Side-chain substitutions in an antibody Fv directed at a Rhizorhabdus head-tail joining protein

The site considered here, on the head-tail joining protein of Rhizorhabdus, poses a problem of mixed chemistry. Its loops and strands place nonpolar side chains and exposed backbone among arginines and aspartates, so a binder must cover the nonpolar surface while compensating any polar group that it shields from water.

Target sequence: MTDPFSFGIGVLFRDAASIPATFHAGGSGAGLPVRVIRSQPDQLVGFGDGDIVMATNLLDIQRSDIADPVTGDEVQLYLNDLRTVPGDRLRLAGQGRLDEEGLTWRCPAEPV

Starting Fv: VH: EVQLVESGGGLIQPGGSLRLSCVVSGFTLSDYPMSWIRQAPGKGLEWVSVIYDIDETHYADSVKGRFTISRDSSQNTLYLQMNSLRAEDTAVYYCARGPFIFDAWGQGTLVTVSS VL: DIQMTQSPSPLSASVGDRVTITCQASQDIKYGVNWYQQKPGKAPKLLIHDADYLFAGVPSRFSGSGSGTDFTFTISSLQPEDIATYYCQQDKSYPLTFGGGTKVEIK

Modelled complex:
Amino acid sequence: MTDPFSFGIGVLFRDAASIPATFHAGGSGAGLPVRVIRSQPDQLVGFGDGDIVMATNLLDIQRSDIADPVTGDEVQLYLNDLRTVPGDRLRLAGQGRLDEEGLTWRCPAEPV
Amino acid sequence: EVQLVESGGGLIQPGGSLRLSCVVSGFTLSDYPMSWIRQAPGKGLEWVSVIYDIDETHYADSVKGRFTISRDSSQNTLYLQMNSLRAEDTAVYYCARGPFIFDAWGQGTLVTVSS
Amino acid sequence: DIQMTQSPSPLSASVGDRVTITCQASQDIKYGVNWYQQKPGKAPKLLIHDADYLFAGVPSRFSGSGSGTDFTFTISSLQPEDIATYYCQQDKSYPLTFGGGTKVEIK
């Protein structure tokens, strides 16, 4: 039986902020259908003028979709729910961190 | 307009081989995952195989080792090579666009495996 | 493999009736169900994807609902052109599997 908090996380991963995708363990194979939440926090690149701008990617992946994402796994994003129009492909750049409830991985990722 | 047209079906004896073709138009074949799905006469639908835009493939256990999905992007054509055919392979074979959700289908081509 | 059990089959109804078809997955597939319509002699057509999203161009009398293992497809007011066989399909894992189909007939 799904507890109320797990149910709420599942609803979040169905809203417009989530992206249809496939998850490819080790960067290959047919992939598993998932929905992820992508964020690209602003980062700055310093040149001695005080401004640092660097784009990185963070992917939120439900643990119920992918139990143990690791460095080298890849996520193919799609522009449509049907997963027929490919978007960016991202490679996980480090071991993700679970949220406090143990439900969602937050994984650093880089474009392939 | 998206169109998928299968061909190559026919009557074949058990143990024989047949190659199905699916010519697509209205989209670039190499940009999309493509699948084969079959339907035995009077029966339901059965997924057979998928090829991804990066040429990774996957097969139903019932056809693994006997069937090969491939494509020729220069001809916008998807193929299914079927070897060692069995009576239970008798079906209408559809090509479809998609890896998990099939938003466009051909009209199908009938393969009959009978002695 | 995930089994999809579809009911009823067959189904007879009158024009204007609310038609309900159910599909039960052998394990939790979250929202990973799609619904197709197949008219005699024709290829299937996608109607509903991800349990409840209406595919582009599909009439609004068609709808889907459910999550987990129990899913419902509804035609709010059956029309003569809706005579067809309807299939559910899970896309949570390979091999992708379909329900056995529900043939809808006008009585």

All structures and effects on binding are computed estimates, untested by experiment. Numbering runs sequentially along each chain and follows no antibody scheme. Binder residues are marked heavy or light, and unmarked residues belong to the target. Each variant is built on and compared with the baseline, the best design up to that point.

1. Heavy D53S shortens a CDR-H2 aspartate that only grazes P86. After this substitution, the binder is predicted to show about the same affinity as the baseline, which is retained. The serine finds no lasting partner, and light H49 loses its contact with D81, suggesting that neither contact matters much here.

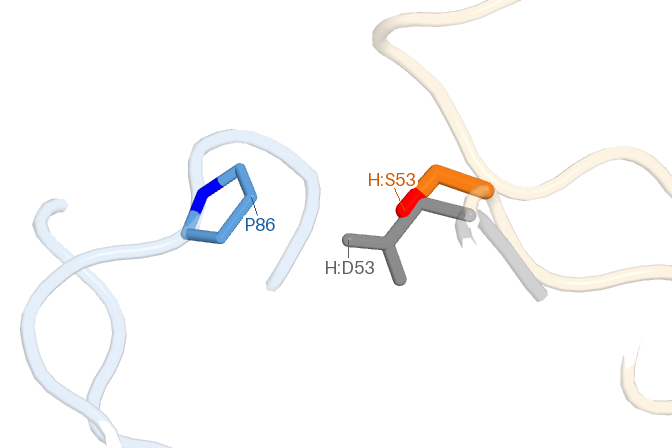
Heavy D53S is shown near P86, with the old side chain in gray, the new one in orange and the target in blue. In every panel, a dashed line is a polar contact in that particular model; the text counts only contacts that most of the models share.

2. Heavy H58Y/light D91F replaces a histidine lying against A30 and an aspartate at the fringe of P33. Set against the baseline, this variant is a stronger predicted binder, and both substitutions are carried forward. The tyrosine keeps the A30 contact, while the phenylalanine rests on P33. An aromatic ring plausibly suits proline better than a carboxylate does, although the two contributions cannot be separated.

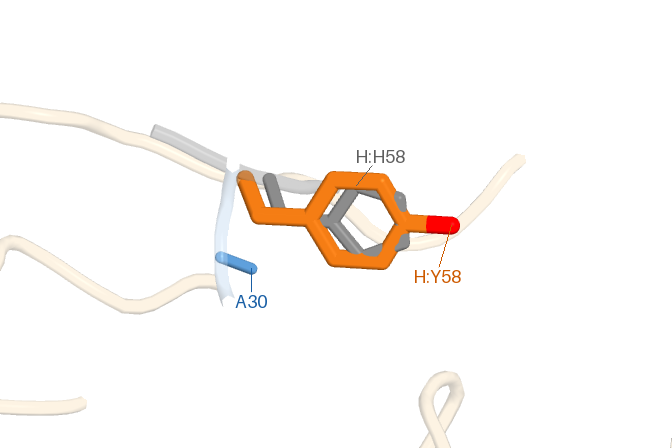
Heavy H58Y is shown with target A30.

3. Heavy F100G/light Y53Q removes a CDR-H3 ring that contacts T22, P33 and R83, together with a tyrosine hydrogen-bonded to the R14 backbone. The pair is flagged as probably binding far more loosely, and the baseline stands. No reliable complex emerges from the modelling. Glycine may leave a cavity and loosen the loop, but the light-chain change could also contribute.

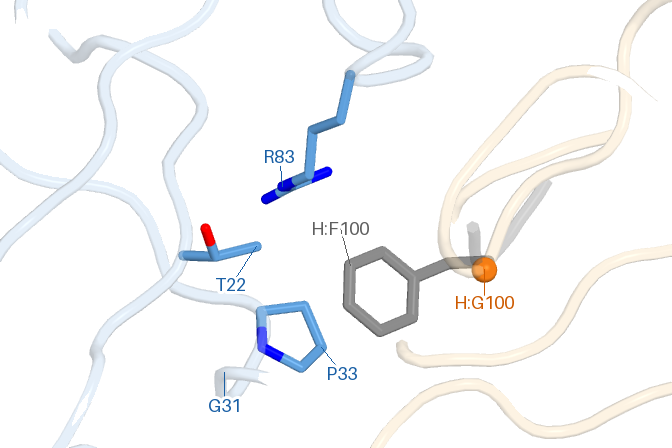
Heavy F100G is shown with target T22, G31, P33 and R83.

4. Heavy I101K puts lysine in place of a CDR-H3 isoleucine that sits against L82. The substitution severely compromises predicted affinity and is not kept. The binding geometry becomes uncertain, but a likely cause is the cost of pressing a charged group against a leucine, which cannot replace the water it loses.

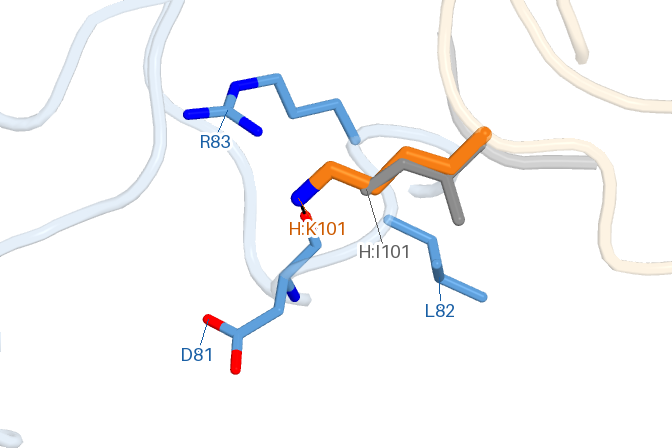
Heavy I101K is shown with target D81, L82 and R83.

5. Light Y31K exchanges a CDR-L1 tyrosine that lies along R14. Introduced into the binder, it lowers the computed affinity, leaving the baseline unchanged. The lysine still reaches R14 but brings two positive charges together. Repulsion probably adds to the loss of an aromatic face, which is a good partner for arginine.

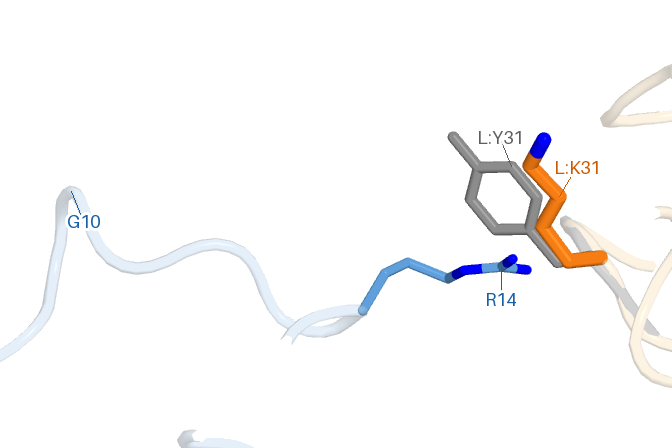
Light Y31K is shown with target G10 and R14.

6. Heavy D103T/light Y31D alters an aspartate in contact with L82 and the same tyrosine beside R14. The variant's predicted affinity decreases sharply, and it is set aside. Although aspartate complements arginine in charge, there is no dependable structure to show whether they pair or which substitution does the damage.

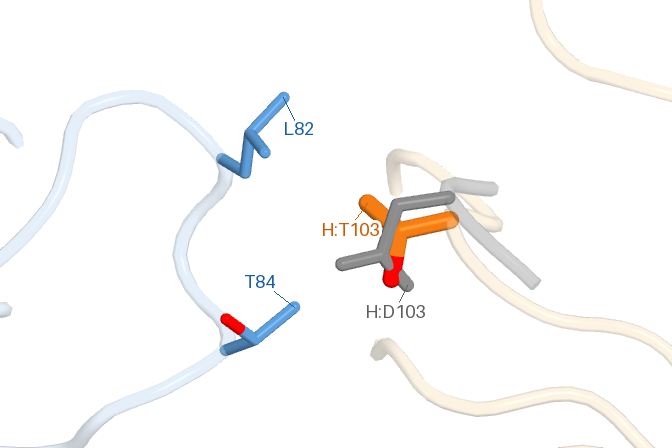
Heavy D103T is shown with target L82 and T84.

7. Heavy I54N replaces a CDR-H2 isoleucine that just brushes R89. After this change, the binder is expected to gain affinity, and the variant becomes the baseline. The asparagine has no persistent target partner, so direct contacts do not explain the gain. A polar amide may simply suit this peripheral position better.

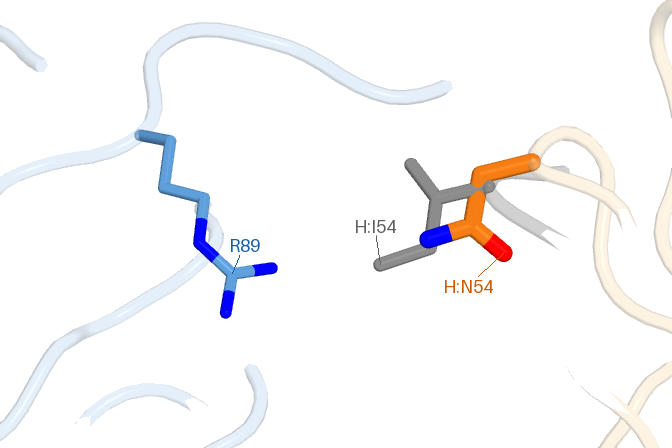
Heavy I54N is shown with target R89.

8. Heavy F100I/heavy I101T changes both the ring that meets T22, P33 and R83 and its neighbour on L82. Compared with the baseline, the variant is a weaker predicted binder and is dropped. The isoleucine retains P33 and R83 but loses T22, while the threonine stays on L82, joined by light F55. Smaller side chains, one more polar, probably fill this region less well.

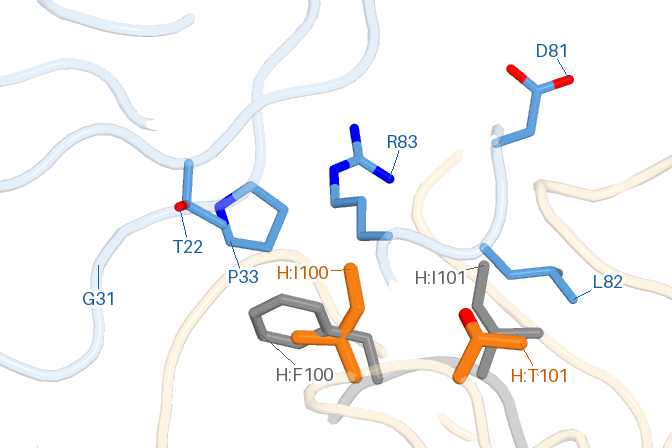
Heavy F100I/heavy I101T is shown with target T22, G31, P33, D81, L82 and R83.

9. Heavy Y52W enlarges a CDR-H2 ring in marginal contact with A30 and Y78. Its predicted binding is about level with that of the baseline, which stays. The tryptophan settles against T22 and A30, and heavy E56 meets G29. However, heavy P33 leaves T84, heavy P99 leaves R83, and heavy Y58 loses its hydrogen bond to the G29 backbone, so gains and losses appear to cancel.

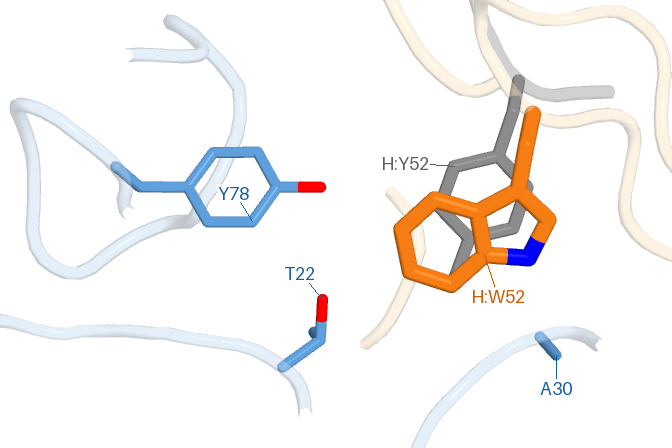
Heavy Y52W is shown with target T22, A30 and Y78.

10. Light K30R/light Y31D replaces a lysine that hydrogen-bonds to S64 and forms a salt bridge with D65, along with the tyrosine on R14. The pair compromises modelled affinity and is not adopted. Yet the arginine keeps both interactions and adds a hydrogen bond to Q62, the aspartate forms a salt bridge with R14, and heavy Y52 gains contact with A30. These additions may fail to repay the loss of the tyrosine ring, though neither substitution is examined alone.

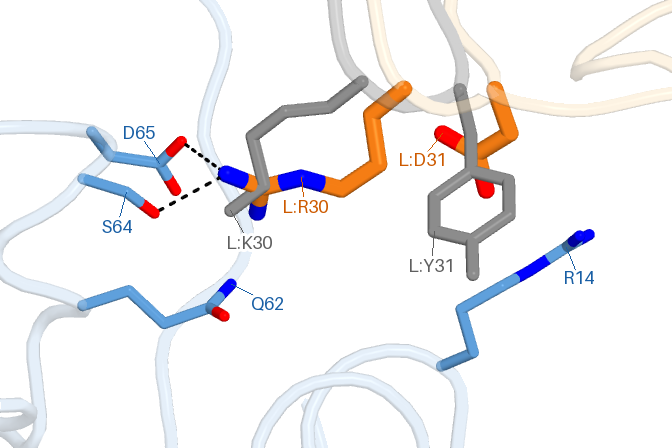
Light K30R/light Y31D is shown with target R14, Q62, S64 and D65.

11. Heavy Y58R/light K30I changes a tyrosine that lies on G29 and A30 and hydrogen-bonds to their backbone, as well as the lysine serving S64 and D65. Introduced together, they give a greatly reduced predicted affinity, and the baseline holds. The binder can no longer be placed with confidence. Isoleucine cannot make the lysine's polar bonds and arginine lacks the tyrosine's rigid ring, so either could be responsible.

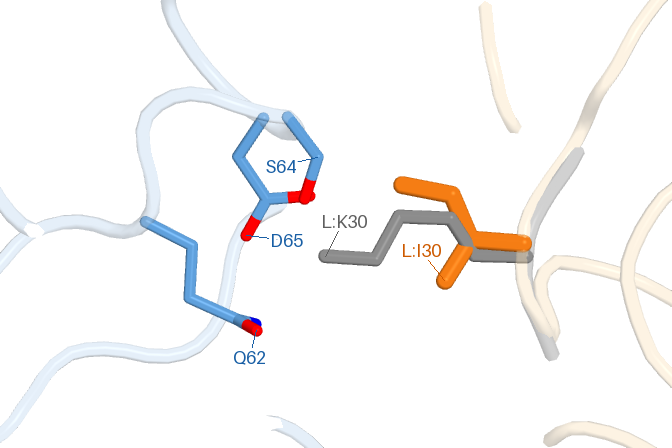
Light K30I is shown with target Q62, S64 and D65.

12. Light Y31D/light K92W replaces the tyrosine on R14 and a CDR-L3 lysine that makes a second salt bridge to D65. Computed affinity falls steeply, and the variant is discarded. The aspartate again pairs with R14 and light F55 meets L82, but the tryptophan only skims L32, P33 and D65. Giving up a charged partner for D65 probably compounds the loss of the tyrosine.

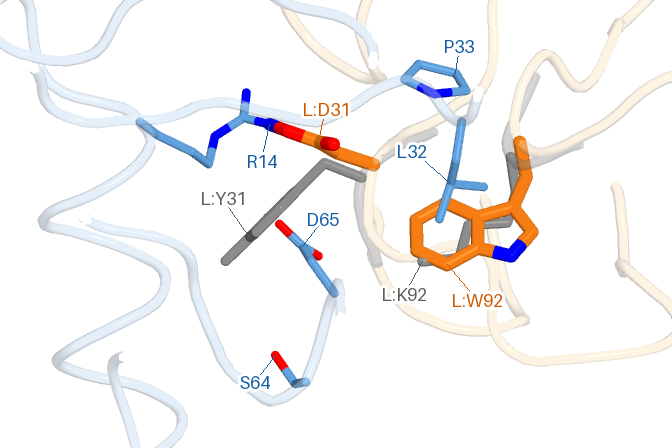
Light Y31D/light K92W is shown with target R14, L32, P33, S64 and D65.

13. Light K92R exchanges that same D65-bound lysine for another cation. After the substitution, the binder shows a predicted gain in affinity and becomes the baseline. The arginine keeps the salt bridge and adds a hydrogen bond to the S64 backbone, while light K30 draws against S64. The guanidinium group, with several hydrogen-bond donors, seems better able to engage this loop.

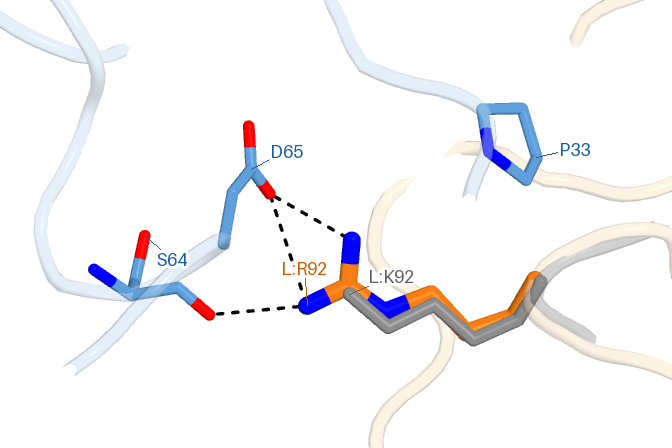
Light K92R is shown with target P33, S64 and D65.

14. Light G32Y adds a side chain at a CDR-L1 position with no stable target contact. Set against the baseline, the variant is a stronger predicted binder and takes its place. The tyrosine covers P33 and hydrogen-bonds to D65, while light R92 trades its salt bridge and S64 bond for a hydrogen bond to the D65 backbone. The tyrosine probably fills vacant space, serving the proline with its ring and the aspartate with its hydroxyl.

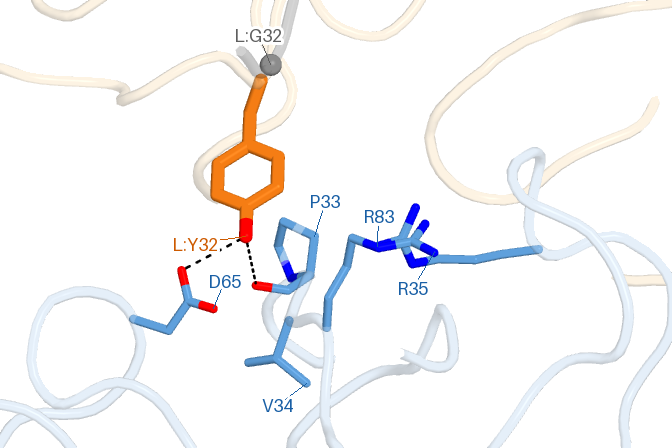
Light G32Y is shown with target P33, V34, R35, D65 and R83.

15. Light K30G/light Y32G strips away the lysine on S64 and D65 and the new tyrosine on P33 and D65. The prediction flags much looser binding, so both side chains stay. Neither glycine holds the target, and contacts of heavy Y32 with V85 and heavy D53 with P86 also lapse. Undoing the preceding gain likely explains part of the loss, and its size suggests that the lysine matters too.

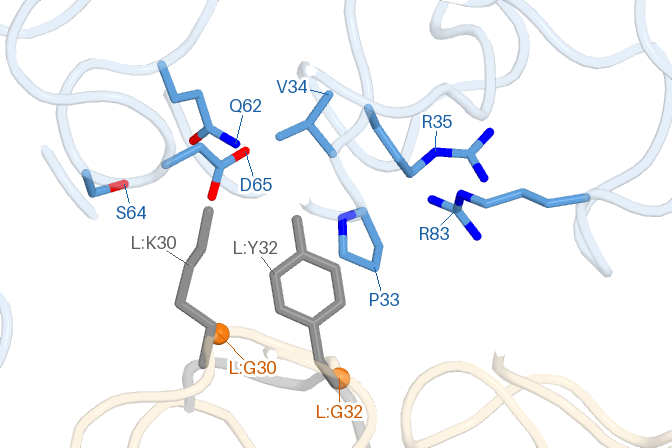
Light K30G/light Y32G is shown with target P33, V34, R35, Q62, S64, D65 and R83.

16. Heavy E56N/light F55H alters a glutamate that skirts G27, S28 and G29 and a phenylalanine that now scarcely reaches L82. The pair boosts predicted affinity and is carried forward. Both new residues remain peripheral, the asparagine near G27, S28 and R89 and the histidine near L82. Elsewhere, heavy P33 gains contact with Y78, heavy Y52 with H24 and heavy F100 with G31, while heavy Y58 no longer rests on G29. The benefit may therefore be indirect, and it cannot be assigned to either substitution.

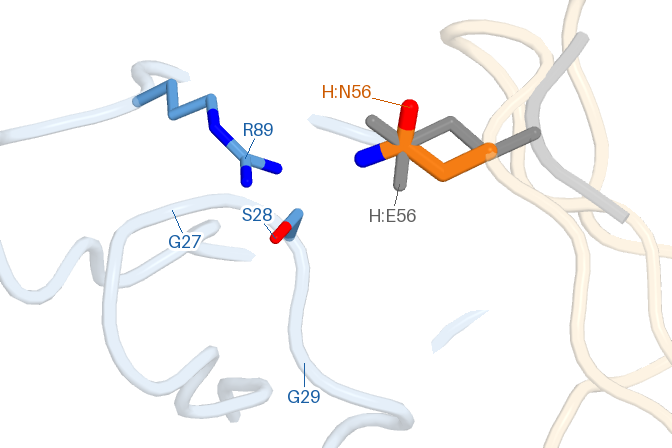
Heavy E56N is shown with target G27, S28, G29 and R89.

17. Heavy P33F replaces a CDR-H1 proline seated against Y78 and T84. Introduced into the binder, it gives a lower modelled affinity and is not retained. The phenylalanine keeps only Y78, and the heavy chain loses contacts with H24, V85 and P86. New hydrogen bonds from heavy Y58 and light Y32 to the target backbone apparently do not compensate. The larger ring may displace its neighbours.

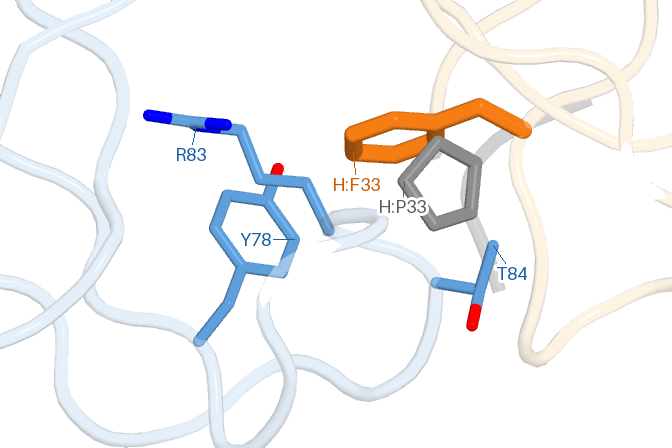
Heavy P33F is shown with target Y78, R83 and T84.

The best design overall is variant 16, which carries heavy I54N/E56N/H58Y and light G32Y/F55H/D91F/K92R. It is predicted to bind far better than the starting Fv, and its interface is modelled with confidence.

Final Fv: VH: EVQLVESGGGLIQPGGSLRLSCVVSGFTLSDYPMSWIRQAPGKGLEWVSVIYDNDNTYYADSVKGRFTISRDSSQNTLYLQMNSLRAEDTAVYYCARGPFIFDAWGQGTLVTVSS VL: DIQMTQSPSPLSASVGDRVTITCQASQDIKYYVNWYQQKPGKAPKLLIHDADYLHAGVPSRFSGSGSGTDFTFTISSLQPEDIATYYCQQFRSYPLTFGGGTKVEIK

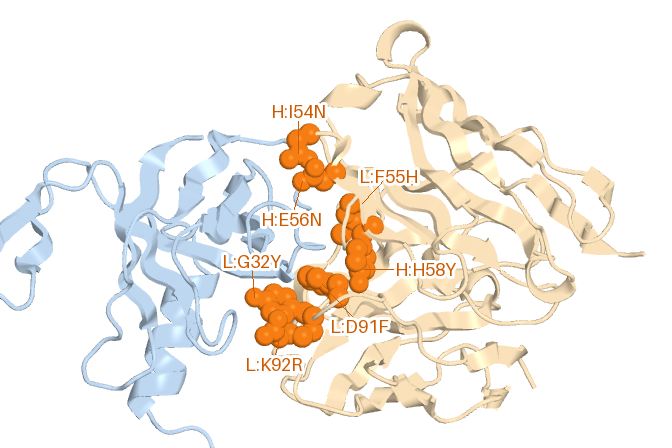
The final complex is shown with the target in pale blue, the binder in pale orange and the side chains that differ from the start as orange spheres.

Taken together, the predictions favor an aromatic and aliphatic core with polar partners around it. Heavy F100, light F91 and light Y32 gather their rings around target P33, nonpolar heavy I101 meets L82, and compact heavy P33 fits against Y78 and T84. The S64 and D65 loop is best served by cationic hydrogen-bond donors, light K30 and light R92, along with the hydroxyl of light Y32. Beside R14, light Y31 is preferred to lysine and apparently to aspartate, though the latter appears only in paired substitutions. At the edge, the favored design has heavy Y58 on A30 and neutral amides at heavy positions 54 and 56. The predictions argue against shrinking or charging the nonpolar pair in CDR-H3, removing the partners of D65, adding bulk at heavy position 33, and assuming that a new salt bridge will repay the loss of an aromatic contact.